Mutational analysis of a nanobody against Thiofilum CutA

The nanobody covered a surface of the divalent-cation tolerance protein CutA from Thiofilum that comprised parts of two helices, the adjoining loops and neighbouring strands bearing aromatic and acidic side chains.

Target sequence: MTANHLILLTSWPDLTAAQQAAKLFVEQHLAACVKLIPQAQSFYIWDNQLEESTETILIIKTTQQQYQALQETLIRIHPYQVPELIGYPASHGLPAYLAWIEQSTQ

Starting nanobody: QVQLAESGGGLVQPGGSLRLSCSASGGDISRYGMGWYRQAPGKQRELVASIYGKEDDYTNYADSVKGRFTISRDNVEKRVYLEMNNLKPEDTAVYYCNAIERRRRYWGQGTQVTVSS

The two are predicted to dock like this:
Amino acid sequence: MTANHLILLTSWPDLTAAQQAAKLFVEQHLAACVKLIPQAQSFYIWDNQLEESTETILIIKTTQQQYQALQETLIRIHPYQVPELIGYPASHGLPAYLAWIEQSTQ
Amino acid sequence: QVQLAESGGGLVQPGGSLRLSCSASGGDISRYGMGWYRQAPGKQRELVASIYGKEDDYTNYADSVKGRFTISRDNVEKRVYLEMNNLKPEDTAVYYCNAIERRRRYWGQGTQVTVSS
């Protein structure tokens, strides 16, 4: 049994493109809410070298029902070959807020 | 490994049009997220337009250029274009082509666009 409500994290290379993606996810009812945090620093190993980049983090509130459609849309529009997308079940939440997430992703 | 070169900049009157071109070598641009950025004197570099989608050519535009600028790409000729119409003095900047492989960015050297009467 999987949790119905999900919190997803993804990163985008710039704020303008991230804003357009966020609007698309909400308008298509793939997400109830997308919160953007710009100017995040990412550190990682690429070709055995430590690299860094600046990204915008998207925090996405959605449901298990919409996850596959959201993932498919994200893969289609994201500029990275392997986009960051990782999710967590919401183990607790204000009941009215959780209900709103469900209603917004119909 | 991809190398980018911009062309098509110049001096133009307000209301005029220009077409910028970005040639790519050393890579297959169909696999990169491509875009145009600009930087005016004393300002930060900003995204003007991007073409990030893999199969749909998903495009994004800065609000200040919507309806006036169009980004496109030709994967066979390995070129990305920016059609700029109804140019305004505030569009004056150095325009840069950008390619994104995973997270790594590649930049051209830029081409100057000046809109002045």

Residues were numbered sequentially along each chain, without an antibody scheme. At the start, CDR2 lay against the CutA helices near Gln20 and Ile77, while the arginine-rich CDR3 met CutA Tyr44, Trp46, Tyr80 and nearby carboxylates. Each trial mutated the parent, the best design up to that point. All structures and changes in binding came from computation, and none was measured.

Trial 1. Gly53Ala, Tyr58Met and Arg102Lys were introduced together. Gly53 had grazed CutA Arg76 and Ile77, Tyr58 had contacted its Gln20 and Ile77, and Arg102 had rested on its Trp46. The variant was predicted to perform worse than the parent. No reliable pose emerged, leaving the cause unresolved.

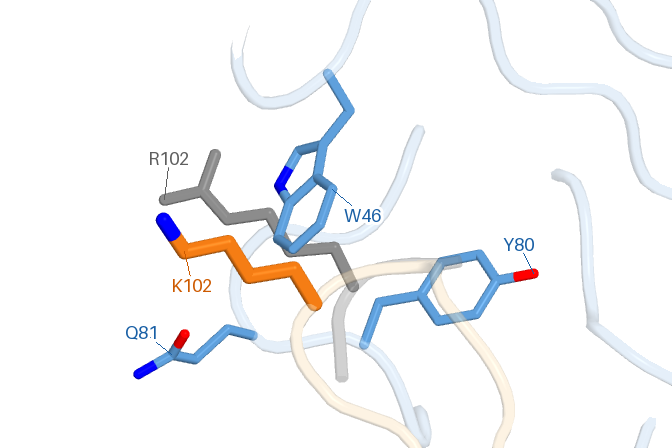
Arg102Lys near CutA Trp46, Tyr80 and Gln81, with the old side chain gray, the new one orange and target residues blue. The close-ups each come from a single predicted structure, whose polar contacts are dashed; some don't hold up in repeat predictions, and the text doesn't count them.

Trial 2. Gly53Lys, Glu101Asp and Arg102Leu altered the glycine beside CutA Arg76 and Ile77, a glutamate skimming its Tyr80 and the arginine on its Trp46. The computed outcome was a large decline in binding. The complex was too uncertain to implicate any one mutation.

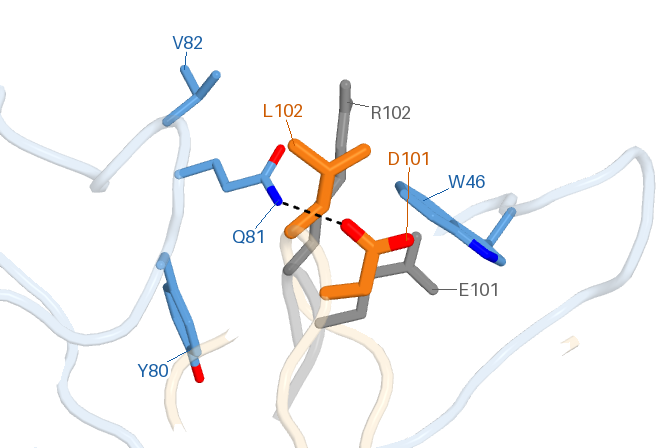
Arg102Leu and Glu101Asp near CutA Trp46, Tyr80, Gln81 and Val82.

Trial 3. Tyr58Glu replaced a ring that lay against CutA Gln20 and Ile77 and hydrogen-bonded to the former. On evaluation, it hurt predicted binding. The glutamate kept the Ile77 contact and formed a salt bridge with CutA Arg76, which apparently did not compensate for leaving Gln20.

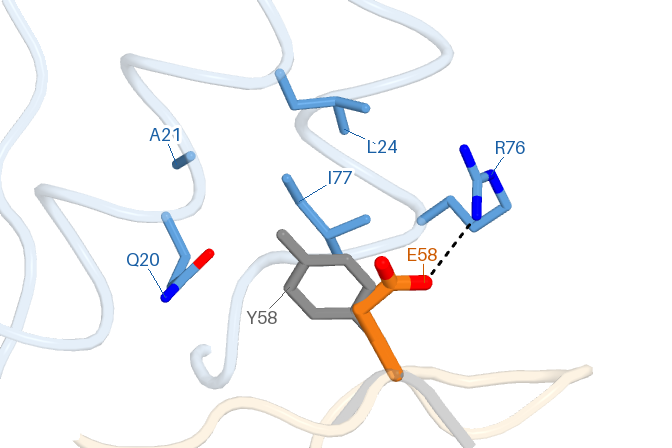
Tyr58Glu near CutA Gln20, Arg76 and Ile77.

Trial 4. Thr59Tyr accompanied Arg103Ile. The Thr59 backbone had bonded to CutA Gln20, while Arg103 had lain against CutA Tyr44 and Tyr80 and paired with its Glu55 and Glu84. Relative to the parent, the variant was expected to bind worse. The backbone bond and aromatic contacts survived, making the lost salt bridges a plausible cause.

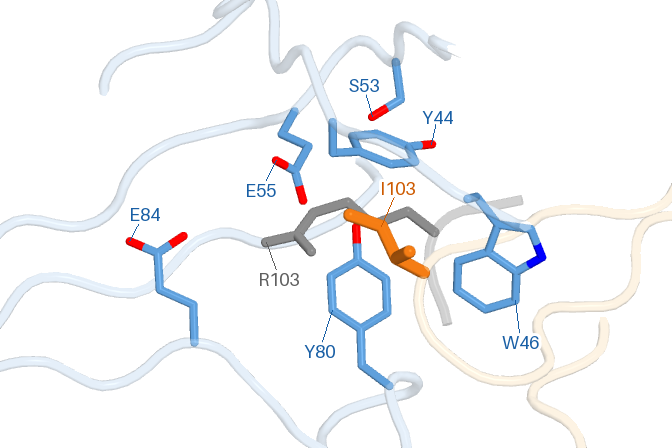
Arg103Ile near CutA Tyr44, Glu55, Tyr80 and Glu84.

Trial 5. Arg104His changed a residue that rested on CutA Trp46 and formed a salt bridge with its Glu51. According to the model, it likely enhanced binding greatly, and the variant became the parent. Histidine lay against both residues and hydrogen-bonded to each, suggesting that a compact polar ring fitted this site better than a long, flexible cation.

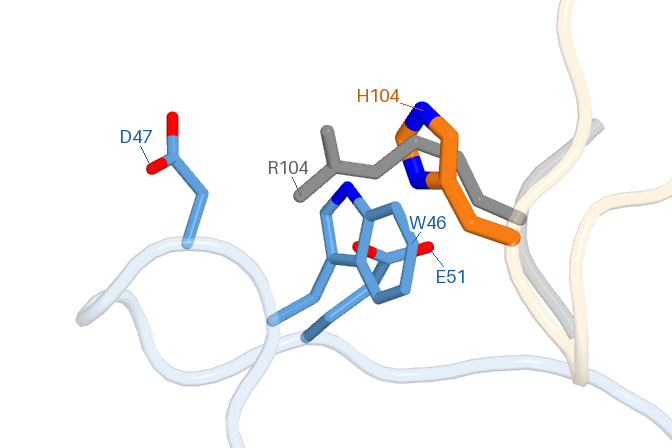
Arg104His near CutA Trp46, Asp47 and Glu51.

Trial 6. Thr59Gln, Ile100Leu and Arg102Asn were combined. Thr59 had bonded to CutA Gln20, Ile100 had touched its Pro13 and Tyr80, and Arg102 its Trp46 and Gln81. Together they raised predicted affinity and were carried forward. Leu100 added contact with CutA Pro79 and a backbone bond to its Gln81, while Asn102 met CutA Tyr80 and bonded to the backbone of its Gln81 and Val82. Closer engagement of this loop probably helped, although no mutation was isolated.

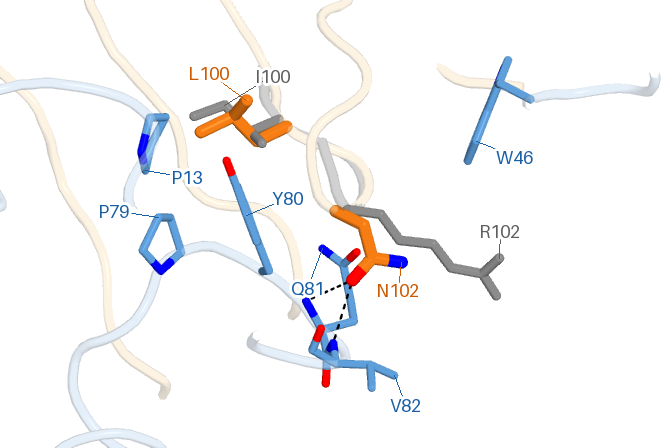
Ile100Leu and Arg102Asn near CutA Pro13, Pro79, Tyr80, Gln81 and Val82.

Trial 7. Tyr52Phe, Glu101Thr and Asn102Tyr came next. Tyr52 had hydrogen-bonded to CutA Asp14 and touched its Ala17 and Pro79, Glu101 had met its Trp46, and Asn102 had held the Gln81 loop. Against CutA, the modelled variant performed far worse than the parent. It had no dependable pose, so the removal of hydrogen-bonding groups remained only a possible explanation.

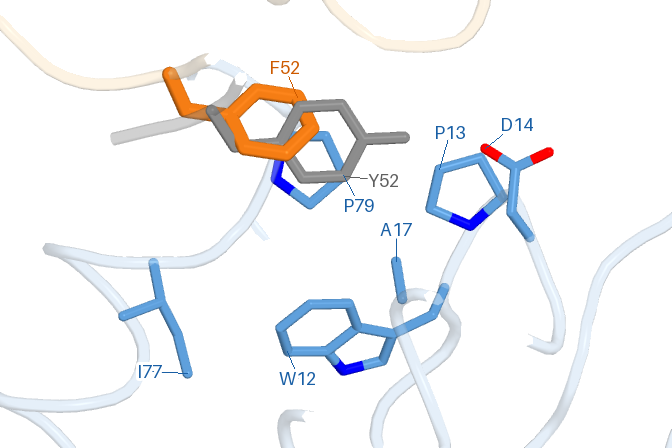
Tyr52Phe near CutA Pro13, Asp14, Ala17 and Pro79.

Trial 8. Tyr32Thr and Arg103Leu replaced a ring on CutA Gln81 and the arginine paired with its Glu55 and Glu84. The predicted result was a steep decline in binding. Thr32 still touched Gln81, and Leu103 kept the arginine's packing partners but neither salt bridge. As in trial 4, charge at binder position 103 appeared important, though it was not tested alone.

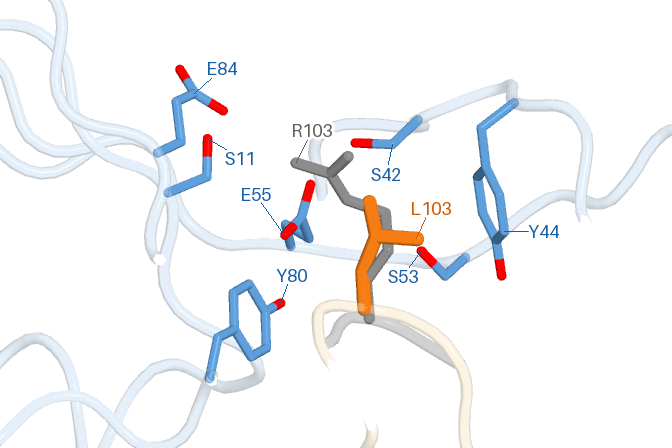
Arg103Leu near CutA Tyr44, Glu55, Tyr80 and Glu84.

Trial 9. Tyr58Lys removed a tyrosine that now contacted CutA Trp12, Gln20, Ala21 and Ile77 and bonded to the backbone of its Ala17 and Ala21. The mutation hurt computed binding. Lysine only brushed Gln20, and its charged tip presumably suited this largely nonpolar patch poorly.

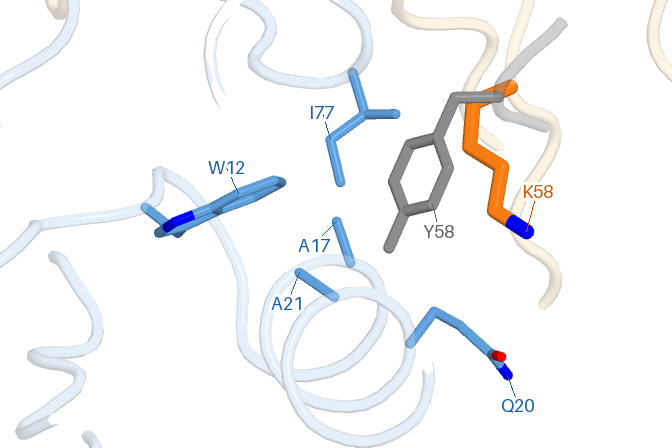
Tyr58Lys near CutA Trp12, Ala17, Gln20, Ala21 and Ile77.

Trial 10. Leu100Ile, Asn102Tyr and His104Arg changed two residues on the CutA loop from Pro79 to Val82 and the histidine at its Trp46 and Glu51. Compared with the parent, the variant was predicted to bind far worse. Ile100 lost CutA Pro79 and Gln81, and Tyr102 left the loop for its Trp46. Salt bridges from Arg104 to CutA Asp47 and Glu51 seemingly could not offset these losses.

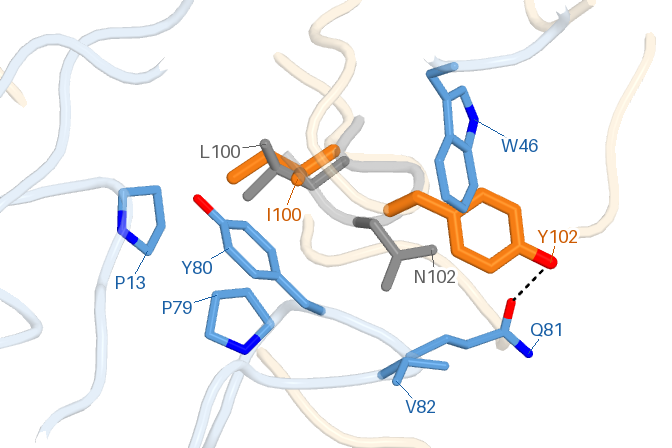
Leu100Ile and Asn102Tyr near CutA Trp46, Pro79, Tyr80 and Gln81.

Trial 11. Asp57Gln and Asn102Tyr replaced the salt-bridge partner of CutA Arg76 and the amide bonded to the backbone of its Gln81 and Val82. The model indicated that binding likely diminished sharply. The salt bridge disappeared, and Tyr102 kept only the bond from its own backbone to Gln81. Either loss could have contributed.

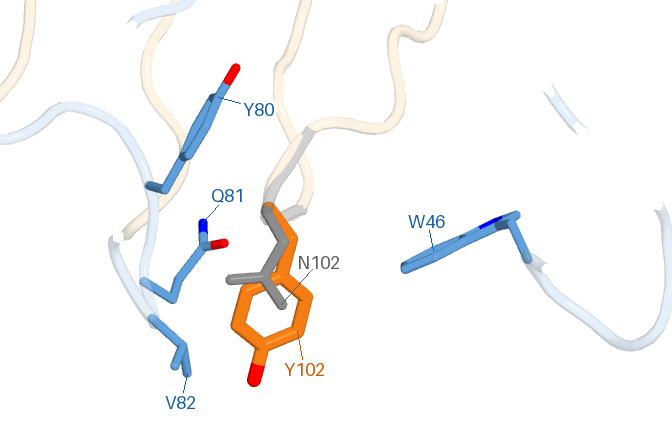
Asn102Tyr near CutA Trp46, Tyr80, Gln81 and Val82.

Trial 12. Tyr32Phe and Lys54Arg altered the ring on CutA Gln81 and a lysine sharing a backbone bond with its Arg76. The pair raised expected affinity, and both were retained. Those contacts persisted, Arg54 reached CutA Ile75, and binder Gly53 gained a backbone bond with CutA Ile77. A closer fit at this helix end may have been responsible, but the two contributions were not separated.

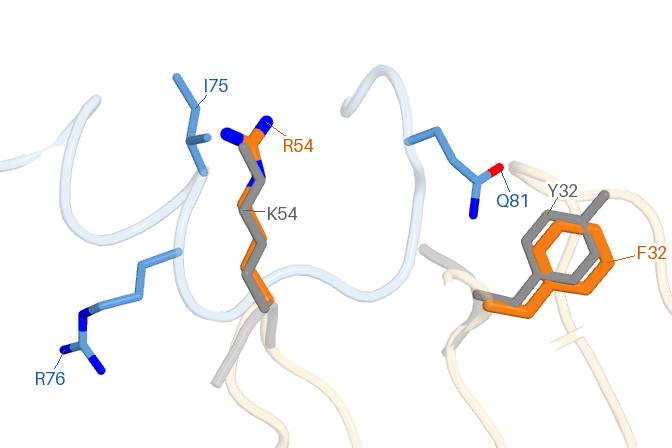
Lys54Arg and Tyr32Phe near CutA Ile75, Arg76 and Gln81.

Trial 13. Phe32Trp, Gly53Asp and Leu100Phe enlarged residues that touched, respectively, CutA Gln81, Ile77 and the patch around Pro13, Pro79 and Tyr80. In the prediction, the variant performed worse than the parent. Both aromatics kept their partners, but Asp53 met CutA Arg76 and the backbone bonds from binder positions 53 and 54 vanished. A side chain at 53 may have hindered that close approach.

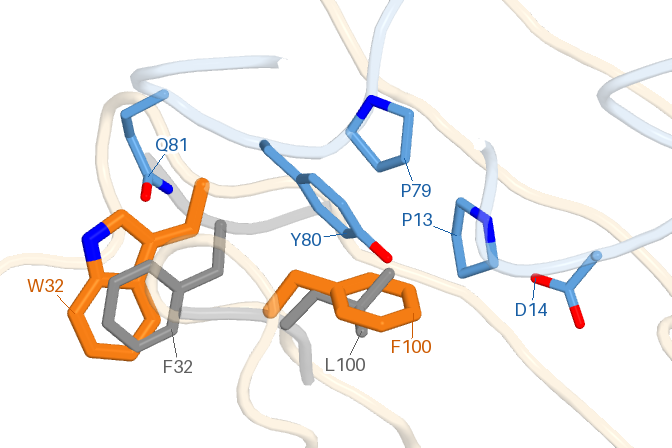
Leu100Phe and Phe32Trp near CutA Pro13, Pro79, Tyr80 and Gln81.

Trial 14. Tyr58Glu was tried in the current parent, where the tyrosine contacted CutA Trp12, Ala17, Gln20, Ala21 and Ile77. The modelled outcome was a decline in binding. Only the Ile77 contact remained, again suggesting that a charged residue could not occupy this patch well.

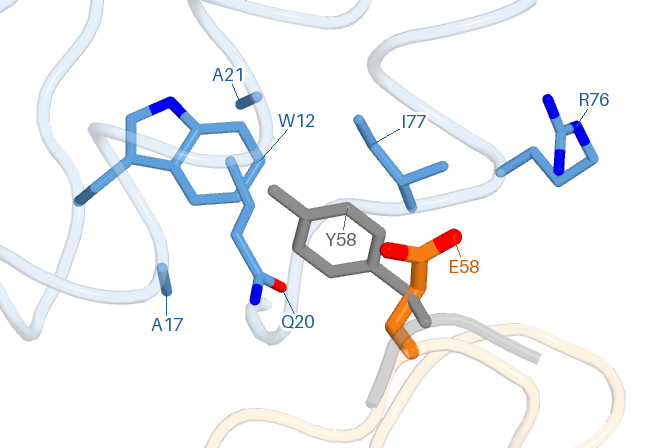
Tyr58Glu near CutA Trp12, Ala17, Gln20, Ala21 and Ile77.

Trial 15. Phe32Pro and Tyr106Val replaced one ring resting on CutA Gln81 and another grazing its Trp46. On evaluation, they hurt predicted binding severely. Pro32 scarcely reached Gln81, Val106 made no consistent contact, and binder Tyr52 lost its bond to CutA Asp14. The direct losses seemed too modest to explain the decline, so loop shape may have changed.

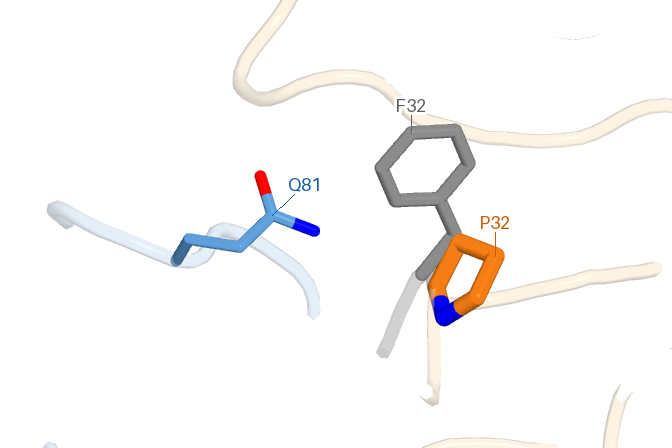
Phe32Pro near CutA Gln81.

Trial 16. Asn102Pro changed the residue that touched CutA Tyr80 and bonded to its Gln81 and Val82. The variant was expected to bind far worse than the parent. Proline lay against CutA Tyr44 and Tyr80 but formed no hydrogen bonds. Its lack of both a side-chain amide and a backbone NH probably mattered, as might its rigidity.

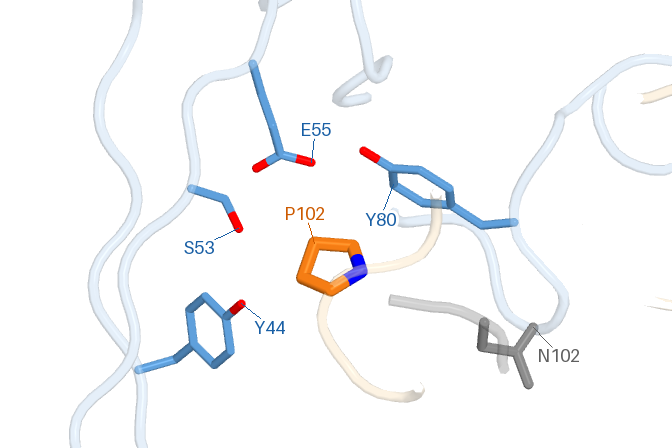
Asn102Pro near CutA Tyr44, Ser53, Glu55 and Tyr80, with the old binder superimposed on the new pose.

Trial 17. Tyr58Ile replaced the tyrosine lying between CutA Trp12, Gln20 and Ile77 and bonded to the backbone of its Ala17 and Ala21. By the model's account, it likely had little effect on binding, and the parent was kept. Isoleucine contacted only Ala17 and Gln20. Nonpolar packing, perhaps aided by new contacts elsewhere, apparently sufficed without the hydroxyl.

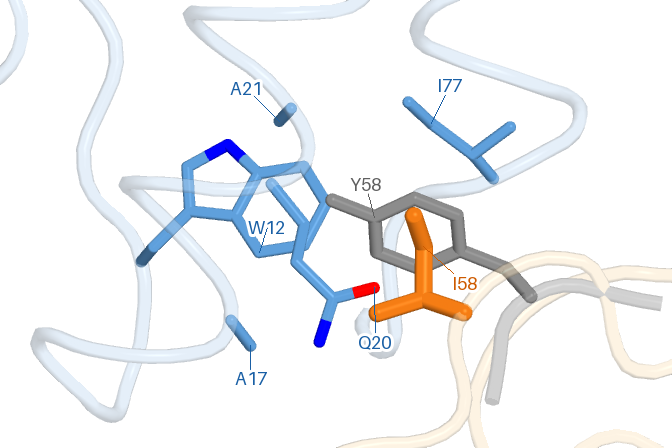
Tyr58Ile near CutA Trp12, Ala17, Gln20, Ala21 and Ile77.

Trial 18. Gln59Thr and Asn102Arg restored starting residues at positions bonded to CutA Gln20 and to its Gln81 loop, respectively. They lowered predicted affinity greatly. Both positions kept the bonds made by their own backbones, but Arg102 lacked the contacts with CutA Tyr80 and the backbone of its Gln81 and Val82, making it the likelier cause.

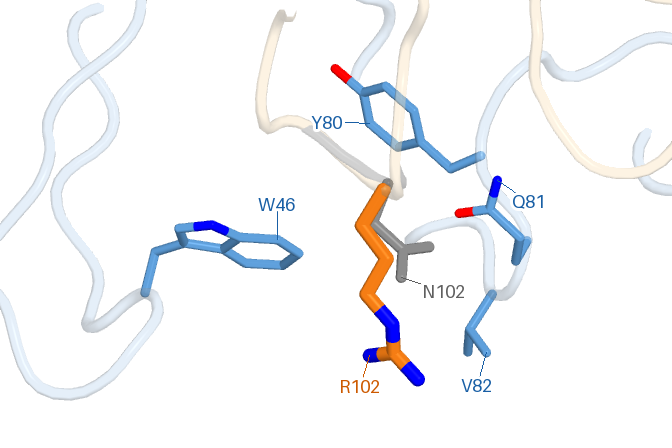
Asn102Arg near CutA Trp46, Tyr80, Gln81 and Val82.

The best design overall arose in trial 12 and carried Tyr32Phe, Lys54Arg, Thr59Gln, Ile100Leu, Arg102Asn and Arg104His. Its interface was modelled with confidence, and it was predicted to bind far better than the starting nanobody.

Final sequence: QVQLAESGGGLVQPGGSLRLSCSASGGDISRFGMGWYRQAPGKQRELVASIYGREDDYQNYADSVKGRFTISRDNVEKRVYLEMNNLKPEDTAVYYCNALENRHRYWGQGTQVTVSS

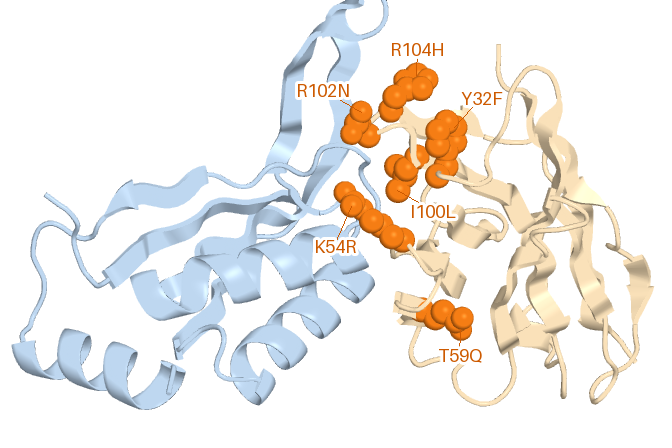
The final complex, with CutA pale blue, the nanobody pale orange and side chains differing from the start as orange spheres.

In CDR3, the predictions favoured polar side chains matched to particular partners. The clearest case was His104, against CutA Trp46 and Glu51. Asn102 offered a short amide to the backbone of CutA Gln81 and Val82, and every variant replacing it fared far worse. Arg103 supplied a positive charge for CutA Glu55 and Glu84, while Leu100 covered its Pro13, Pro79 and Tyr80, although both preferences rested on combined mutations.

Elsewhere, the predictions favoured an uncharged, hydrophobic residue at binder position 58, either tyrosine or isoleucine, against CutA Ala17 and Gln20. Less directly, they supported Tyr52 at CutA Asp14, Gly53 and Arg54 beside its Ile75 to Ile77, and Phe32 on its Gln81. They disfavoured charge at binder position 58 and proline at 102, along with combinations that placed bulky residues at 102, aliphatic residues at 103, non-aromatic residues at 32 or any tested side chain at 53.